The target is a putative mercuric reductase from Bacteroidota, and the chain used here may be only one domain of it. Enzymes of this family convert ionic mercury to its elemental form.

Target sequence: MKHTYHLDGMTCSGCEAKVKEDLSKVENITEVQISKDDKQAILTMSKHVELSVLQKVDMQIKPAV

The binder is a nanobody, a single antibody domain that reaches its target mainly through three loops, CDR1, CDR2 and CDR3. Both chains are numbered sequentially from their first residue.

Starting binder sequence: QVQLQESGGGLVQAGGSLRLSCAASGSSSSIENEGWYRQAPGKEREFVAAIDSDGDTDYADSVKGRFTISRDNAKNTVYLQMNSLKPEDTAVYYCAVQLESNPLGYYWGQGTQVTVSS

Modelled complex:
């Protein structure tokens, strides 16, 4: 199931690749898509991963608005 | 464009039940998933429950076992059955829809207030 989050401050390709790699290591996250231009991440989860877990990877991850 | 119309919120005693409804209208585009989010004052909006096009469901840990999401495809309506309500469930509940044609965003309802008193 896909969950969309807002990414504060995501402005560079190197930042995108690092966040994508780190999020892909989180249990229950099976796919990560990042749109730097839209400042959004789409996470495919096998089970819901709490926001607090995601924020340990990157504190700039916020709920979608 | 998709329009979402929420209903069913209100004031209820702790231990009580409410059922929220979210009726979708407008575009016939395929829906990726539909769900509910909530936001209490001073807190960030949080995920509550969702149902995808295959009928698979997912829940936040804090509501698992108490809330049930379901969908009536004939009415394009998603329901959130909320049982064993607690004061910490007090929030504005938002319906959210994600379309297959634009998975980068959600369509949001206006929100419906749920208040659980002790």
């Amino acid at each position: 199931m896909k969950h969309t989050y807002h990414l504060d401050g995501m402005t560079c390709s190197g930042c995108e690749a690092k966040v994508k790699e780190d999020l892909s290591k989180v249990e229950n996250i099976t796919e990560v898509q990042i749109s730097k231009d839209d400042k959004q991440a789409i996470l495919t989860m096998s089970k819901h991963v709490e926001l607090s877990v995601l924020q340990k990877v990157d504190m700039q991850i916020k709920p979608a608005v | 464009q998709v329009q979402l119309q929420e209903s069913g919120g209100g004031l209820v005693q702790a231990g009580g039940s409410l059922r929220l409804s979210c009726a979708a209208s407008g575009s016939s585009s395929s829906i990726e998933n539909e769900g509910w989010y909530r936001q209490a004052p001073g807190k960030e909006r949080e995920f509550v429950a969702a149902i995808d096009s295959d009928g698979d469901t997912d829940y936040a840990d804090s509501v698992k076992g108490r809330f049930t999401i379901s969908r009536d495809n004939a009415k394009n309506t998603v329901y959130l059955q909320m049982n064993s309500l607690k004061p910490e469930d007090t929030a504005v509940y938002y319906c959210a829809v994600q379309l297959e044609s634009n998975p980068l965003g959600y369509y949001w309802g206006q929100g419906t207030q749920v208040t659980v008193s002790s």

The site on the target brings together its first residues, Met1 to Thr4, a stretch from Ser35 to Glu50, and the tail from Pro63 to Val65. It is mixed in character: Met1, Leu51, Ile42 and Val65 are greasy, Lys2 and Lys47 are positive, and Asp38 and Glu50 are negative. A binder therefore has to match greasy patches and charges side by side.

Every structure and every outcome below is computed, not measured: a model builds each interface, and the predicted effect on binding comes from scoring that model. Each variant is compared with the parent, meaning the best design so far.

## Ala50Met with Leu104Thr

Taken on their own, Ala50Met and Leu104Thr together appear to disfavor binding in the prediction, so the parent stays. In the parent, Ala50 in CDR2 sits against the target's Met1. Leu104 in CDR3 lies against Ile42, while its backbone hydrogen-bonds to Gln40. The variant's interface is not modelled reliably enough to read new contacts. Threonine is smaller and more polar than leucine, so it may offer Ile42 less greasy surface, but the longer Met50 could equally be at fault. The pair cannot separate them.

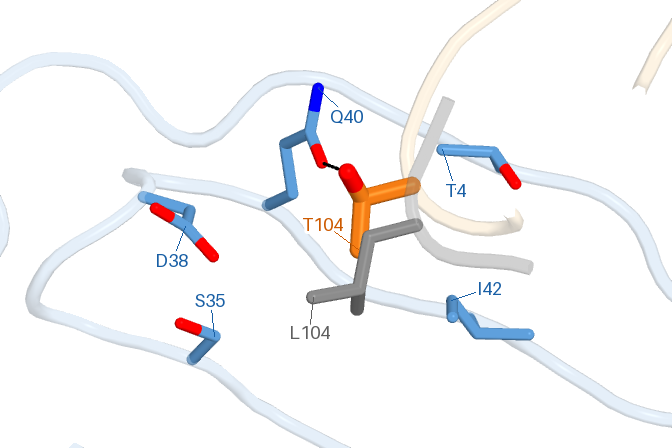
Close-up of Leu104Thr, with the old side chain gray, the new one orange, and target residues Thr4, Ser35, Asp38, Gln40 and Ile42 blue. Here and below, any dashes link polar atoms that lie close in one sampled model; the text follows the consensus of the predictions, so the two can differ.

## Ala50Ile

Ala50Ile is expected to weaken binding, and the parent is kept. This variant tests position 50 alone. The parent's alanine is a small side chain resting on the target's Met1, and the model gives no trustworthy picture of what isoleucine does in its place. Since isoleucine is just as greasy as the site would seem to like, size is the likelier problem: the bulkier side chain may crowd Met1.

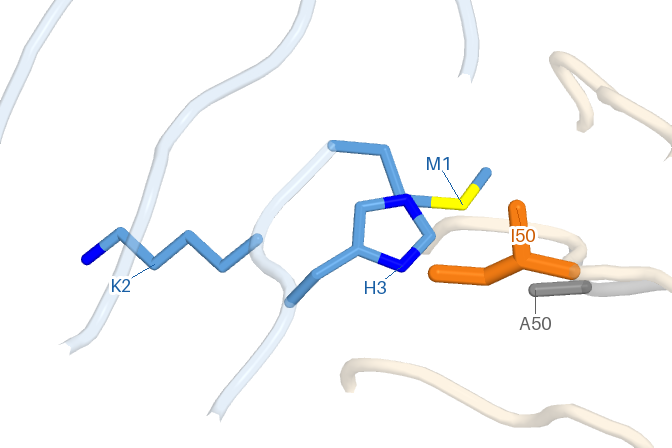
Close-up of Ala50Ile, laid onto the parent's pose, with target residues Met1, Lys2 and His3.

## Tyr106Gly

It would seem that Tyr106Gly leaves predicted affinity for the target lower, so the mutation is dropped. Tyr106, in CDR3, does two jobs in the parent: its side chain hydrogen-bonds to the backbone of the target's Thr4, and it lies against Thr4 and Ala64. Glycine has no side chain to do either. The variant's own pose is uncertain, but losing both the ring and the hydroxyl is a plausible reason for the drop.

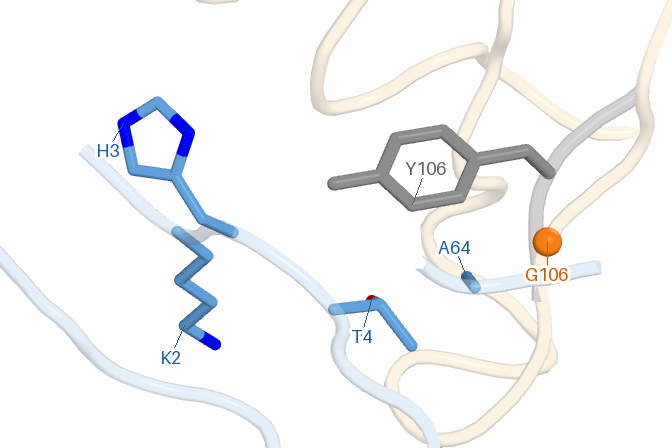
Close-up of Tyr106Gly, with target residues Lys2, His3, Thr4 and Ala64.

## Glu100Arg

As long as Glu100Arg is included, the binder is predicted to track the parent closely, and the parent is retained. The mutation reverses a charge, which can matter a great deal inside an interface. Here, though, residue 100 sits in a part of CDR3 that holds no lasting contact with the target, either as glutamate or as arginine. With no partner nearby, the charge probably has little to act on.

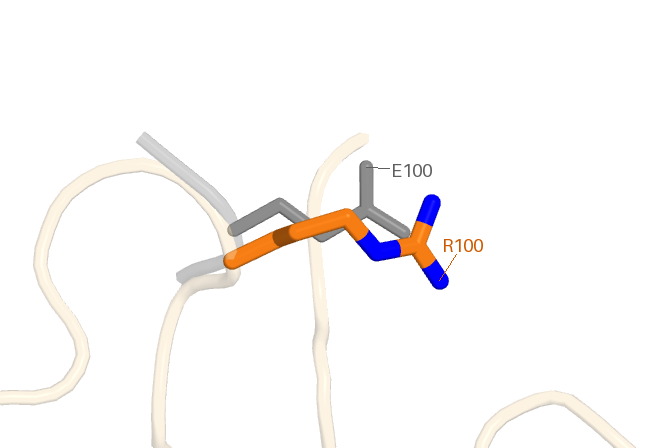
Close-up of Glu100Arg, with no target residue close enough to be drawn.

## Ser28Ile

Ser28Ile in the binder, when compared with the parent, produces equivalent predicted binding, and the parent is unchanged. Residue 28 is in CDR1 and touches nothing on the target consistently, before or after the mutation. Swapping a small polar side chain for a greasy one probably changes little because the target is out of reach.

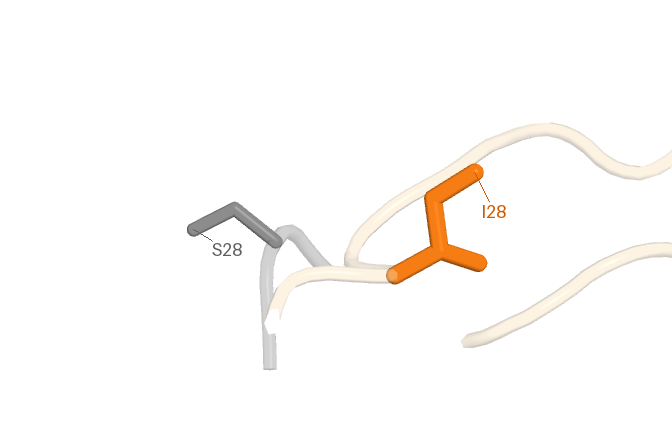
Close-up of Ser28Ile, with no target residue close enough to be drawn.

## Ser30Gly with Gly105Phe

Taken on their own, Ser30Gly and Gly105Phe together appear to favor binding in the prediction, and both are carried into the new parent. Residue 30, in CDR1, has no lasting target contact as serine or as glycine. Residue 105, in CDR3, changes more visibly: glycine only grazes the target's Gln40, whereas phenylalanine lies against both Asp38 and Gln40. The added aromatic surface is a reasonable explanation for the gain, although the two mutations are never tested apart.

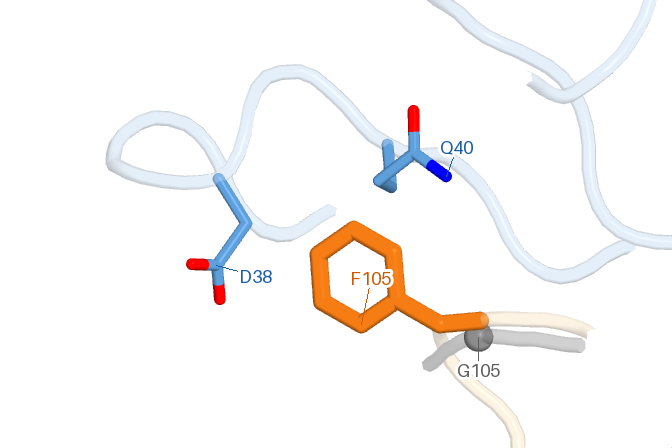
Close-up of Gly105Phe, with target residues Asp38 and Gln40.

## Asn33Gln with Thr57Leu

Asn33Gln with Thr57Leu is expected to weaken binding, and by a large margin, so the parent stands. In the parent, Asn33 of CDR1 touches the target's Met1, and its side chain hydrogen-bonds to the backbone of Lys2. Thr57 of CDR2 makes only slight contact with Met1. The new interface cannot be read with confidence. Glutamine carries the same amide group as asparagine on a longer arm, so the extra length may spoil the fit, but Thr57Leu could share the blame.

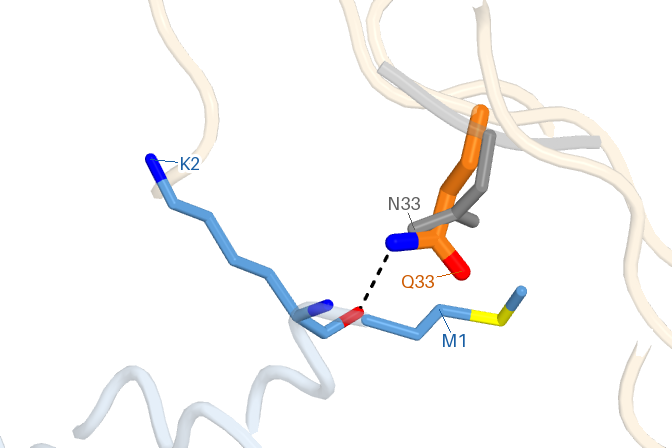
Close-up of Asn33Gln, with target residues Met1 and Lys2.

## Glu32Ala with Pro103Arg

It would seem that Glu32Ala and Pro103Arg together leave predicted affinity for the target far lower, and neither is kept. Glu32, in CDR1, lies against the target's Lys2, its opposite in charge. Pro103, in CDR3, rests on Ile42, and its backbone hydrogen-bonds to Thr4. No dependable pose shows what replaces these contacts. One possible reason is that alanine gives up the charge match with Lys2. The large, charged arginine beside greasy Ile42 is another suspect, and the pair does not tell them apart.

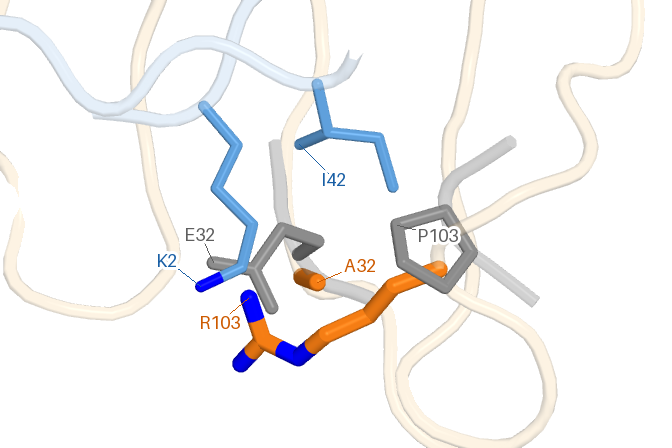
Close-up of Pro103Arg and Glu32Ala, laid onto the parent's pose, with target residues Lys2 and Ile42.

## Leu104Glu with Phe105Pro

As long as Leu104Glu and Phe105Pro are included, the binder is predicted to underperform the parent by a wide margin, so the parent remains. In this parent, Leu104 lies against the target's Ser35 and Ile42 and hydrogen-bonds to Gln40 through its backbone, while Phe105 covers Asp38 and Gln40. The model is unsure how the variant sits. A negative glutamate is a poor partner for greasy Ile42, which may account for part of the loss. Proline also removes the aromatic ring at 105, so the blame stays shared.

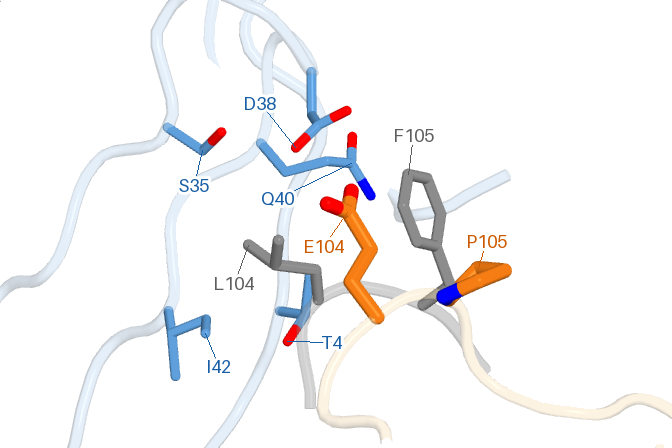
Close-up of Leu104Glu and Phe105Pro, laid onto the parent's pose, with target residues Thr4, Ser35, Asp38, Gln40 and Ile42.

## Leu104Glu with Tyr106Arg

Leu104Glu and Tyr106Arg in the binder, when compared with the parent, produce far looser predicted binding, and both are discarded. Leu104 again loses its place against Ser35 and Ile42. Tyr106, which contacts Thr4 and Ala64 and hydrogen-bonds to the Thr4 backbone, gives way to a positive, non-aromatic side chain. The resulting contacts are not resolved reliably. Replacing two uncharged side chains with charged ones probably suits this partly greasy surface badly, though the share of each is unknown.

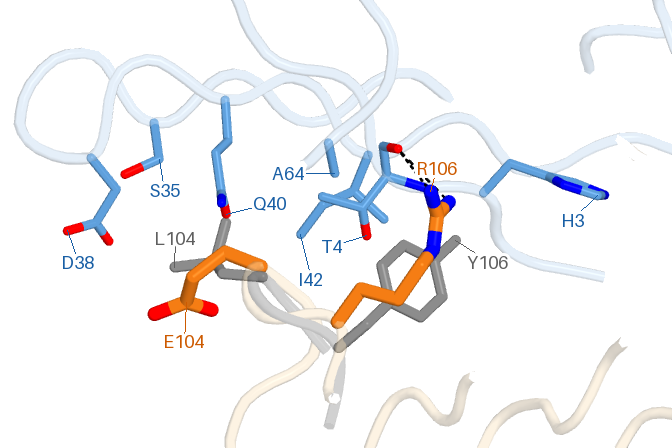
Close-up of Leu104Glu and Tyr106Arg, with target residues His3, Thr4, Ser35, Asp38, Gln40, Ile42 and Ala64.

## Glu32Arg with Leu104Ile

Taken on their own, Glu32Arg and Leu104Ile together appear to disfavor binding strongly in the prediction, and the parent is kept. Leu104Ile is a gentle change on paper, since both side chains are greasy and equal in size, differing only in where they branch. Glu32Arg is harsher: it replaces a negative neighbor of the target's Lys2 with a positive one. Repulsion between like charges is therefore a plausible cause. Still, the pose is unreliable, and a role for the new shape at 104 cannot be excluded.

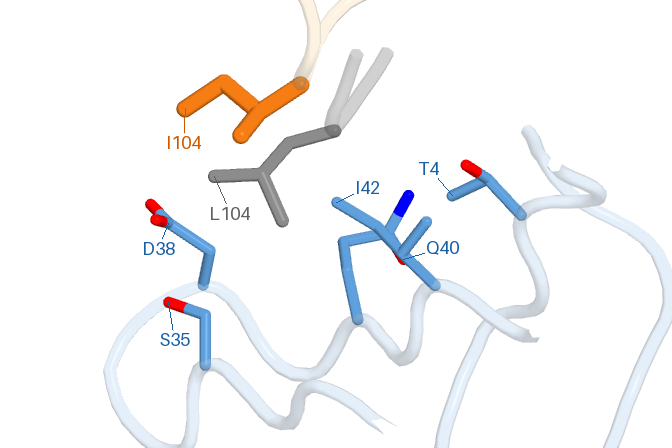
Close-up of Leu104Ile, laid onto the parent's pose, with target residues Thr4, Ser35, Asp38, Gln40 and Ile42.

## Pro103Ser with Phe105Tyr

Pro103Ser with Phe105Tyr is expected to weaken binding greatly, so the parent carries on. Phe105Tyr keeps the aromatic ring that faces Asp38 and Gln40 and adds a hydroxyl. Pro103Ser trades a greasy side chain beside Ile42 for a small polar one. Reduced greasy contact with Ile42 is one possible reason for the fall, but the new interface is too uncertain to confirm it or to clear the tyrosine.

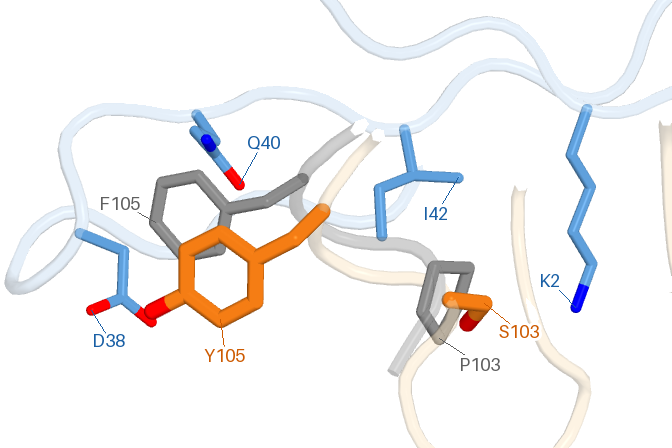
Close-up of Pro103Ser and Phe105Tyr, with target residues Lys2, Asp38, Gln40 and Ile42.

## Gln98Leu

It would seem that Gln98Leu leaves predicted affinity for the target higher, and the mutation joins the parent. The contacts make this a trade. Gln98, in CDR3, hydrogen-bonds to the target's Thr4; Leu98 gives that up and lies against Lys2 instead. Elsewhere, the salt bridge between the binder's Glu44 and the target's Lys62 disappears from the model. The gain comes despite two lost polar contacts, perhaps because leucine can rest on the hydrocarbon part of the lysine side chain.

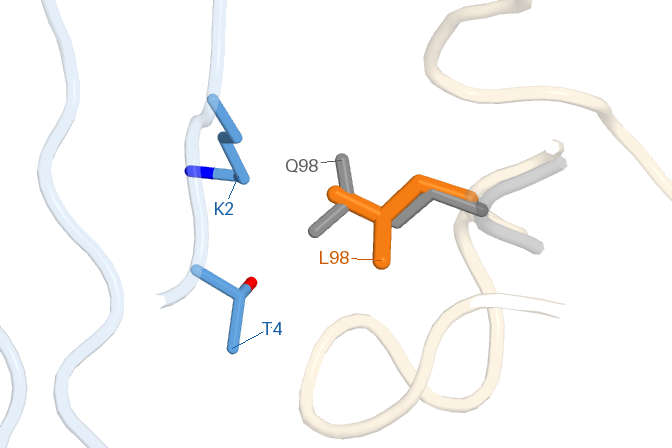
Close-up of Gln98Leu, with target residues Lys2 and Thr4.

## Ser28Ile, in the current parent

As long as Ser28Ile is included, the binder is predicted to track the parent closely, so the mutation is not adopted. This is the same CDR1 change as before, now tested beside Gly30, Phe105 and Leu98. Residue 28 still has no lasting contact with the target in either form. Distance from the target remains the simplest explanation.

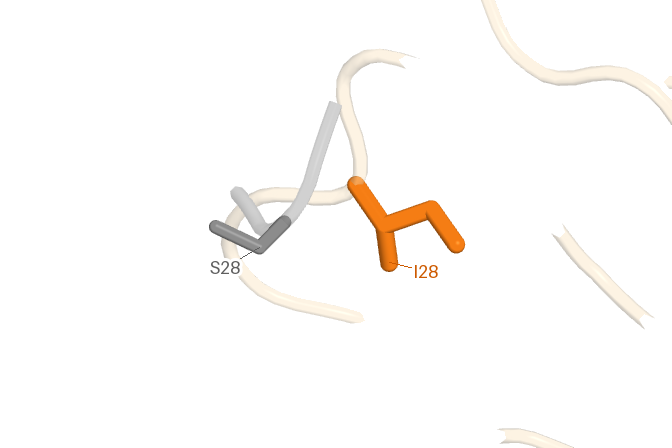
Close-up of Ser28Ile, with no target residue close enough to be drawn.

## Glu34Ile

Glu34Ile in the binder, when compared with the parent, produces tighter predicted binding, and it is carried forward. Residue 34 lies in CDR1, yet neither glutamate nor isoleucine there holds a lasting contact with the target. The visible change is elsewhere: the binder's Asp58, in CDR2, gains a hydrogen bond to the target's His3. Whether the mutation causes that is unclear, and the contacts at residue 34 itself do not explain the improvement.

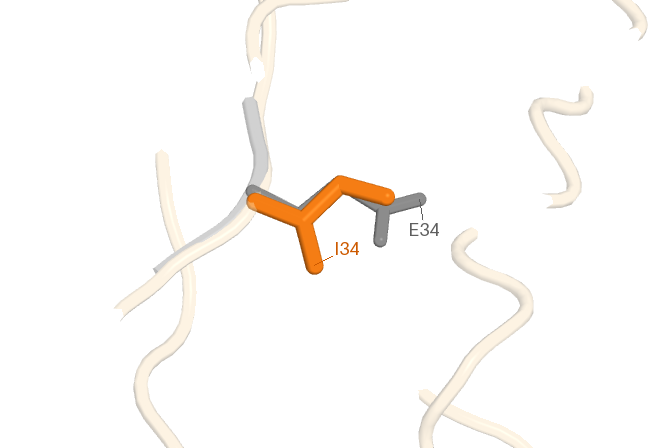
Close-up of Glu34Ile, with no target residue close enough to be drawn.

## Glu32Ala with Leu104Asp

Taken on their own, Glu32Ala and Leu104Asp together appear to disfavor binding strongly in the prediction, and the parent is unchanged. Glu32 lies against the target's Lys2 in this parent, and Leu104 lies against Asp38 and Ile42 while its backbone hydrogen-bonds to Gln40. The variant's pose is not dependable. Aspartate would bring a negative charge close to the target's own Asp38, a likely source of repulsion, but the loss of Glu32 may contribute too.

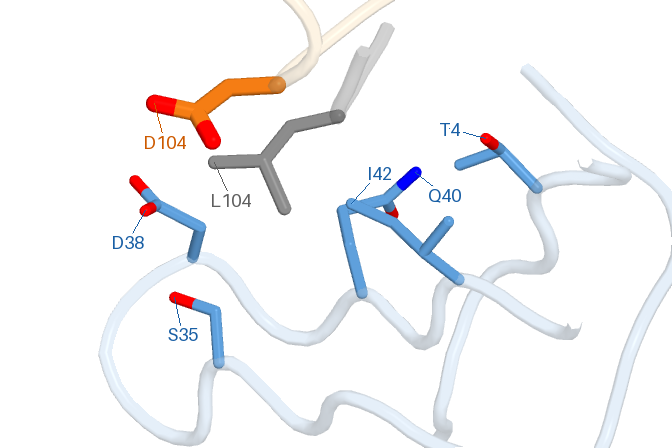
Close-up of Leu104Asp, laid onto the parent's pose, with target residues Thr4, Ser35, Asp38, Gln40 and Ile42.

## The best design

The best design is the parent that includes Glu34Ile. It differs from the starting binder by Ser30Gly, Glu34Ile, Gln98Leu and Gly105Phe, and it is predicted to bind far better than that start.

Final binder sequence: QVQLQESGGGLVQAGGSLRLSCAASGSSSGIENIGWYRQAPGKEREFVAAIDSDGDTDYADSVKGRFTISRDNAKNTVYLQMNSLKPEDTAVYYCAVLLESNPLFYYWGQGTQVTVSS

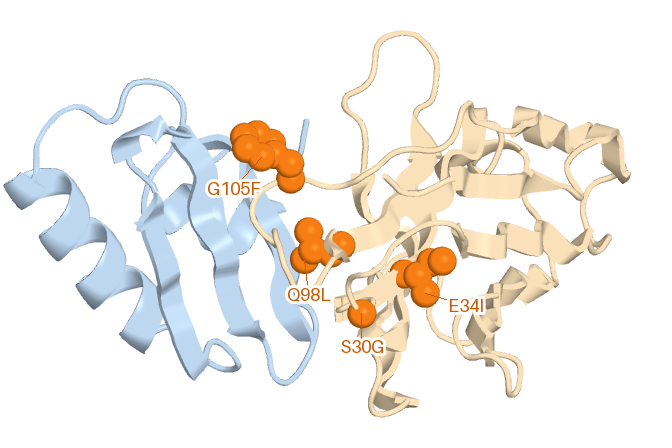
The whole final complex, with the target pale blue, the binder pale orange, and the side chains that differ from the start shown as orange spheres.

## What this target wants from a binder

The predictions favor a CDR3 that presents a mostly greasy and aromatic surface. Leucine at 98 is the better choice over glutamine, lying against Lys2. Tyrosine at 106 is worth keeping, since glycine alone lowers predicted binding and arginine appears in a poor pair. Phenylalanine at 105 comes with an improvement, though alongside Ser30Gly; proline and tyrosine there appear only in losing pairs.

Proline at 103 and leucine at 104 both sit beside Ile42, and every replacement tried there fares worse. Acidic side chains at 104 look especially unpromising next to Ile42 and Asp38. Each of those replacements was tested with a second mutation, however, so the advice is to leave both positions alone rather than to treat either as proven essential.

Around Met1 and Lys2, the predictions favor a small side chain at 50, where isoleucine alone is harmful. They also favor keeping asparagine at 33 and a negative charge at 32 facing Lys2, with the caution that these two were changed only in pairs. Isoleucine at 34 helps for reasons the contacts do not show.

Several framework and CDR2 contacts were never varied: Phe47 on His3 and His48, Asp58 with His3 and His48, and Trp108 on Ala64 and Val65. They are sensible to preserve but untested. Asp61 sits close to the target's Glu50, also negative, which makes it a spot to watch. Positions 28 and 100 tolerate the changes tried, and so offer little leverage on binding.